User: The target is the molybdopterin synthase sulfur carrier subunit: MTTIRVVLPAPLRTMVGLEREVDVTVQGEVTQRAVLDVLEREYPALLGTIRGRADGRRRAFIRFFACEEDLSHEDPDAPLPEAVVAGREPYIVLGAMAGG

The starting minibinder is: PLSPEELQKRKEEFIERLLELRKRLGLESPEKEARIRELIEKIAPSEESEKLLERIEEYHEEVVAEDNPDYEISFLDELIEFLEILRARRERRQ

This is the structural model for those sequences.
């Protein structure tokens, strides 16, 4: 079991009642997909806000960062950087949100 | 990697684009404009930082191309928060 620090855009944090980072616990291999799957399972209100509900693809104007590295176009099943897995660095969701 | 002069020029160009966007949206604020400049100017020269700046610049262009004020306002707010996180990370590492 691995605890991952996740930073969400302010509108999404407000939507689910969070003020800061959220901890996401992943079993097995720690990948972007695994983190997002757990996040959406624990916070169903986030379904469709980060990834499309039908296709599971990253929505327009959503970006993923870790360790000053843009992970938005990386394989979602590739392991996350060691520093993220160790809890030293957060997995960051950056997003411009319209409406609301 | 860019020379210090080339990196500074690139930073200034991006700052100008952000400030122009804020002006177009009616969001001029000397306080926020100074903070944006400070955060971007503190990006240290490194290959990682240069690539990060490039990704942020591309993201900015994609948002502007959408030409939707709600996305543009949201982008500006979220970018400041993101840059604050990066600054705090760098301070912890130093």

How does it sit?

Advisor: All structures and binding outcomes here are computed, not measured. The binder's third and fourth helices lie across target strands and loops. Binder Y59 and F82 meet a hydrophobic patch including target F61, F65, I92 and L94, while binder Y71 and S74 follow the target's tail around M97. Salt bridges surround them. Each variant is compared with the template, the best design so far.

User: What do D70N, I85A, L86A and R89M do together?

Advisor: Predicted affinity falls sharply, and no reliable binding arrangement emerges. In the template, binder R89 pairs with target E68 and E89, which methionine cannot do, but no single substitution can be blamed.

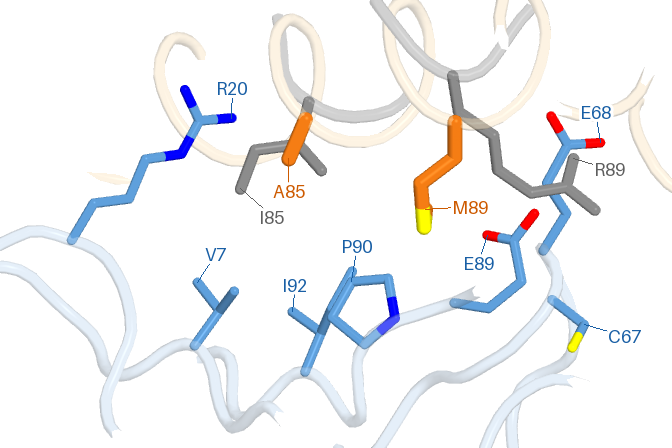
R89M and I85A near target V7, E68, E89 and I92, with old side chains gray, new ones orange and target residues blue. Each close-up shows one of several predicted models, with close polar atoms joined by dashes; some don't hold up in repeat predictions, and the text doesn't count them.

User: What about E78N in the fourth helix?

Advisor: It is expected to hurt. Glutamate touches target P9 and hydrogen-bonds to the backbone of A10. The shorter asparagine bonds to target G95 instead, apparently a poor trade here. The starting design remains the template.

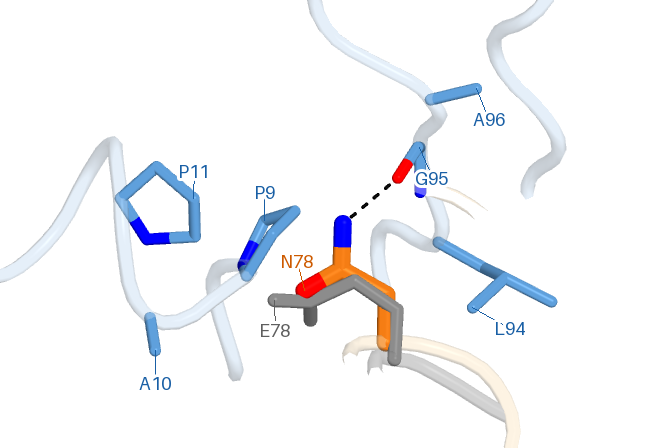
E78N with target P9, A10 and G95.

User: And E62V in the third helix?

Advisor: Predicted affinity rises. A salt bridge to target R63 gives way to contact with target A60 and F61, suggesting that covering this nonpolar surface is worth more than the charge pair. This variant becomes the template.

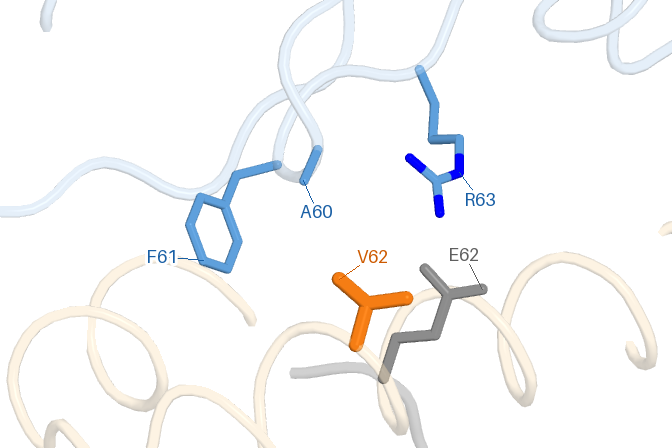
E62V with target A60, F61 and R63.

User: How do R55E, Y59L, F82K and R90Y fare?

Advisor: They are predicted to destabilize the complex severely, leaving its geometry uncertain. The template's R55 and R90 pair with target D70 and E68, and its Y59 and F82 cover the hydrophobic patch. Removing both rings and both bridges, while putting a charge on that patch, offers several possible causes.

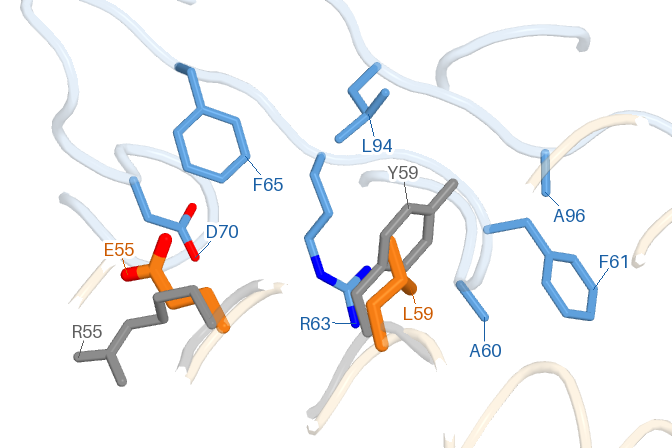
Y59L and R55E overlaid on the template's pose, near target F61, R63, D70 and L94.

User: What happens with Y59F?

Advisor: This is predicted to stabilize the complex, and it is carried forward. Hydrogen bonds to the backbone of target F61 and A96 disappear, but the ring still meets target F61, R63 and L94 and adds G95. The hydroxyl may not repay the cost of shedding its water.

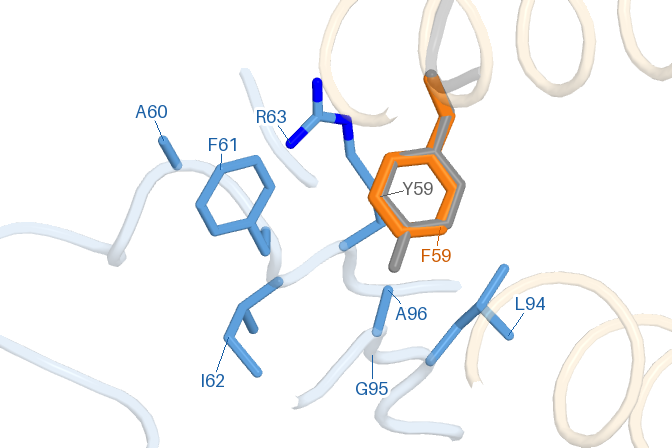
Y59F among target F61, R63, L94, G95 and A96.

User: What does S74N do?

Advisor: Predicted affinity falls, so serine stays. Both side chains touch target A96 and M97 and bond to the M97 backbone. Binder E78 loses its contact with target G95, but the contacts give no clear explanation.

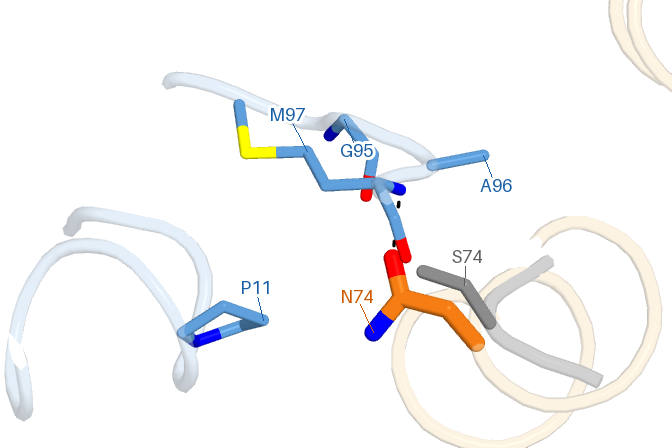
S74N beside target G95, A96 and M97.

User: Suppose D70E, E78N, L86V and E91K come together?

Advisor: The combination is expected to help and becomes the template. Binder E70 keeps contact with target A98 and, being longer, adds a hydrogen bond to the G99 backbone. Binder N78 again trades target P9 and A10 for a bond to G95. Binder V86 still touches target E68, K91 has no steady partner, and I85 settles against target I92. Since E78N alone lowers predicted affinity, its companions may compensate or change its setting; none earns individual credit.

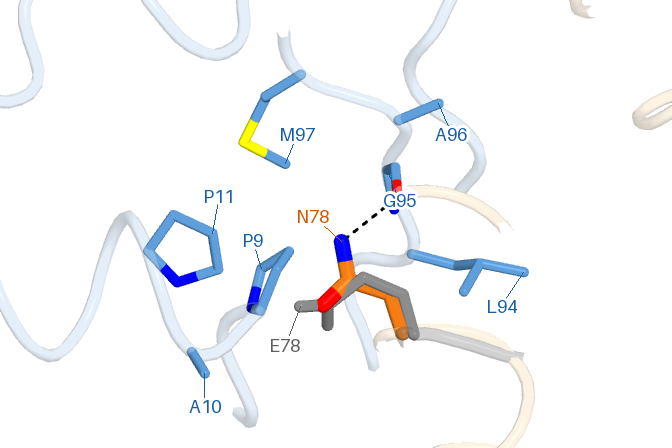
E78N with target P9, A10, G95 and A96.

User: How about L52K, V63F, Y71F and R90K?

Advisor: Predicted affinity falls steeply, with no dependable placement of the binder. In the template, L52 touches target F65, V63 touches target A96, Y71 lies along target F61, M97 and A98, and R90 pairs with target E68. A charge beside F65 or extra bulk beside A96 could be responsible, though neither is isolated.

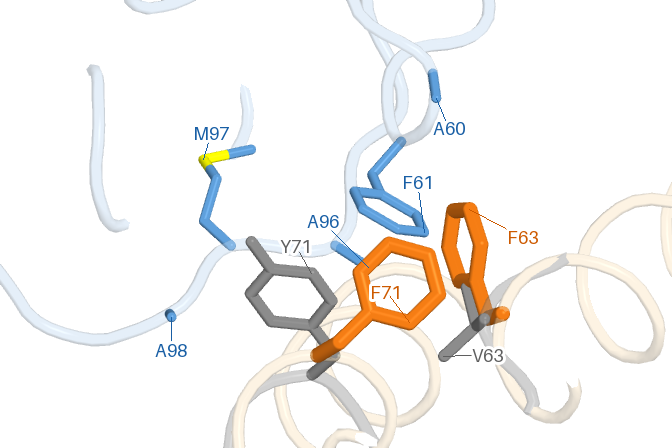
Y71F and V63F overlaid on the template's pose, near target F61, A96, M97 and A98.

User: What about F59M?

Advisor: It is predicted to destabilize the complex. Methionine retains target R63 and L94 but loses F61 and G95. A broad, flat ring seems to span this site better than a flexible chain.

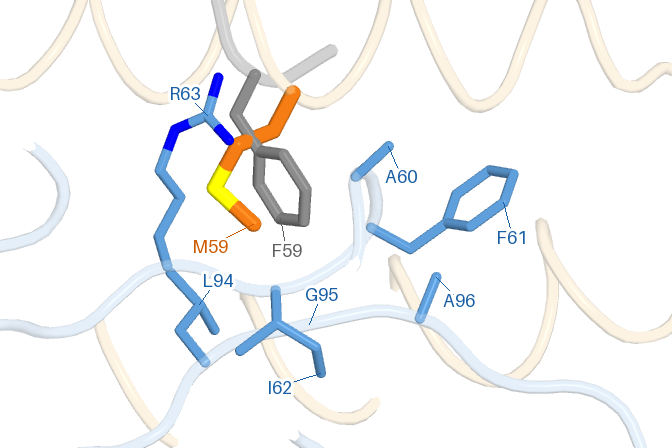
F59M among target F61, R63, L94 and G95.

User: And V63T?

Advisor: This substitution is expected to hurt. Threonine touches target A96 as valine does, but brings a hydroxyl to a nonpolar contact, which may be the cost. Elsewhere, binder S74 gains a bond to the target G95 backbone, while binder E58 loses its salt bridge to target R63.

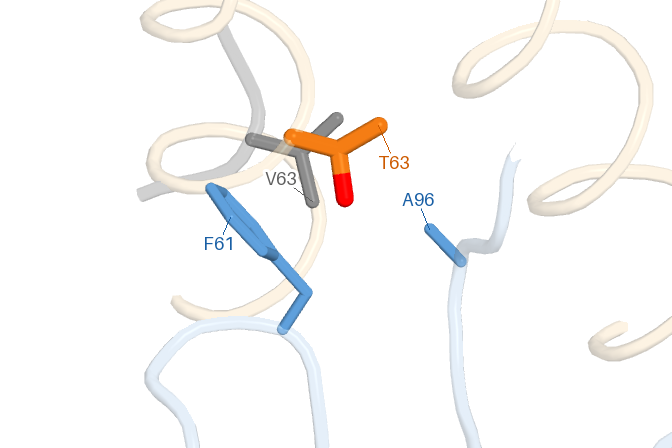
V63T beside target F61 and A96.

User: What comes of L52F, R55E, E58I and R89K?

Advisor: They are expected to hurt badly, and the binder's position becomes unclear. The template's L52 touches target F65, while its R55, E58 and R89 all form salt bridges. R55E would set an acid against target D70, and E58I removes a partner of target R63. Both severely weakened predictions involving R55E include other substitutions, so repulsion is only a suspect.

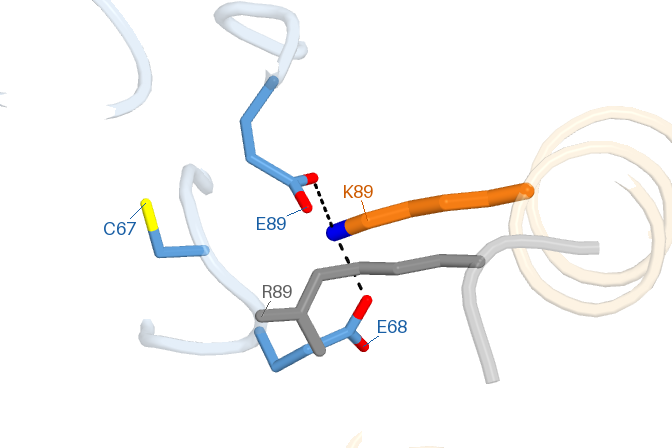
R89K near target C67, E68 and E89.

User: What does R89L do alone?

Advisor: Predicted affinity holds about level, and the template keeps arginine. Leucine gives up target C67 and the bridges to E68 and E89, touching target P90 instead. Binder R93 picks up a bridge to target E68, perhaps compensating. Losing R89 is therefore unlikely to explain the earlier large drops by itself.

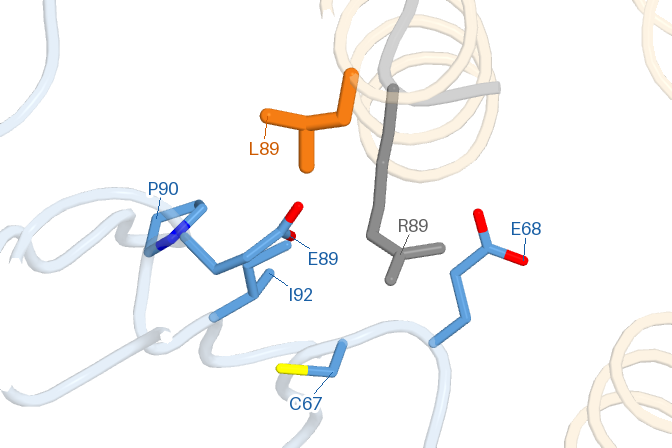
R89L near target C67, E68, E89 and P90.

User: How do E61D, V62E, E66A and Y71I compare?

Advisor: Predicted affinity falls. Binder position 61 has no steady contact either way, A66 still touches target F61, and I71 keeps the tyrosine's partners while adding target A96. Binder E62 regains target R63 but leaves F61, and binder E58 loses its bridge. Undoing E62V plausibly contributes, though the effects cannot be separated.

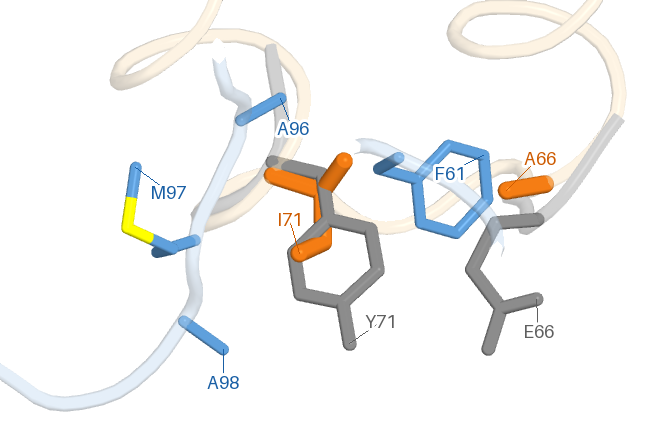
Y71I and E66A near target F61, A96, M97 and A98.

User: What about F82L?

Advisor: The complex is predicted to be destabilized. Leucine reaches target F65 and L94 but no longer I92, and binder F59 loses target G95. The smaller side chain probably underfills the hydrophobic patch.

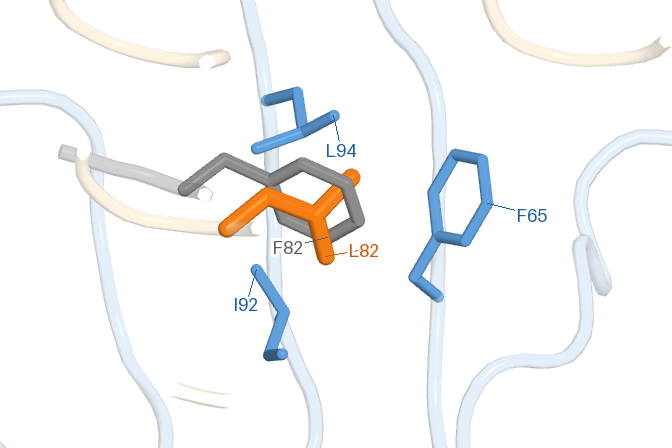
F82L against target F65, I92 and L94.

User: And E81D?

Advisor: Predicted affinity falls sharply. Glutamate forms a salt bridge with target R13, whereas aspartate, one carbon shorter, only grazes it. Binder R89 also loses its bridge to target E68, though R93 gains one. With the charge unchanged, reach appears to be what matters.

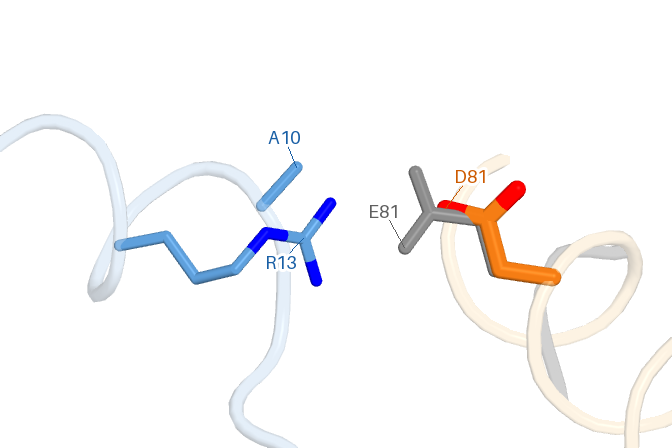
E81D near target A10 and R13.

User: What happens with V63T, E66K, E70L and L79E?

Advisor: They are expected to hurt greatly, and no trustworthy bound arrangement is found. V63T is already unfavorable alone. E66K alters a contact with target F61, E70L removes the side chain that bonds to target G99, and L79E puts a charge near target L94. Their separate shares are unknown.

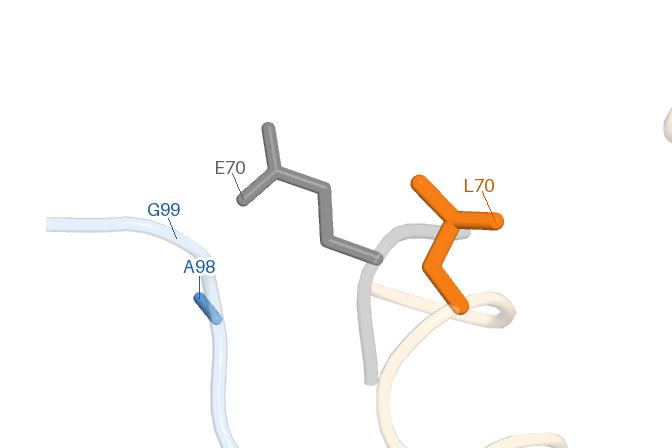
E70L overlaid on the template's pose, beside target A98 and G99.

User: Which design comes out best?

Advisor: The template carrying Y59F, E62V, D70E, E78N, L86V and E91K, whose interface is confidently modelled and whose predicted affinity is far above the start: PLSPEELQKRKEEFIERLLELRKRLGLESPEKEARIRELIEKIAPSEESEKLLERIEEFHEVVVAEDNPEYEISFLDNLIEFLEIVRARRKRRQ

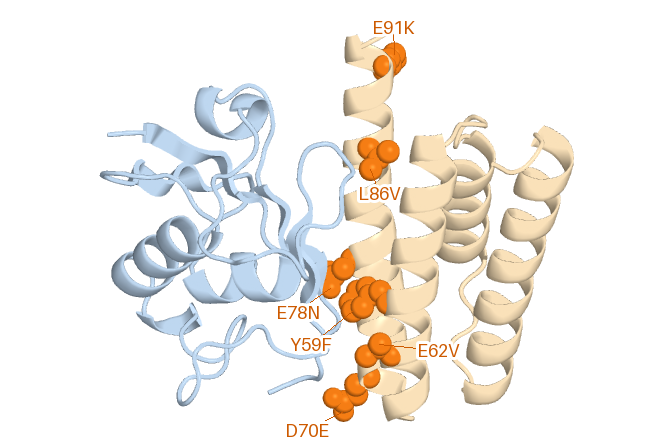
The final complex, with the target pale blue, the binder pale orange and side chains that differ from the start as orange spheres.

User: What does this target want from a binder?

Advisor: The predictions favor phenylalanine at binder positions 59 and 82, covering target F61, F65, I92 and L94, with valines at binder 62 and 63 against target F61 and A96. They also favor serine at binder 74 beside target M97, and glutamate at binder 81, long enough to reach target R13. Binder E70 and N78 bond to the target's tail, but are supported only as part of a group. Binder R55 and R90 complement target D70 and E68, though neither is varied alone, while position 89 tolerates leucine. The predictions argue against replacing either phenylalanine with a nonaromatic side chain, making either valine polar, enlarging S74 or shortening E81.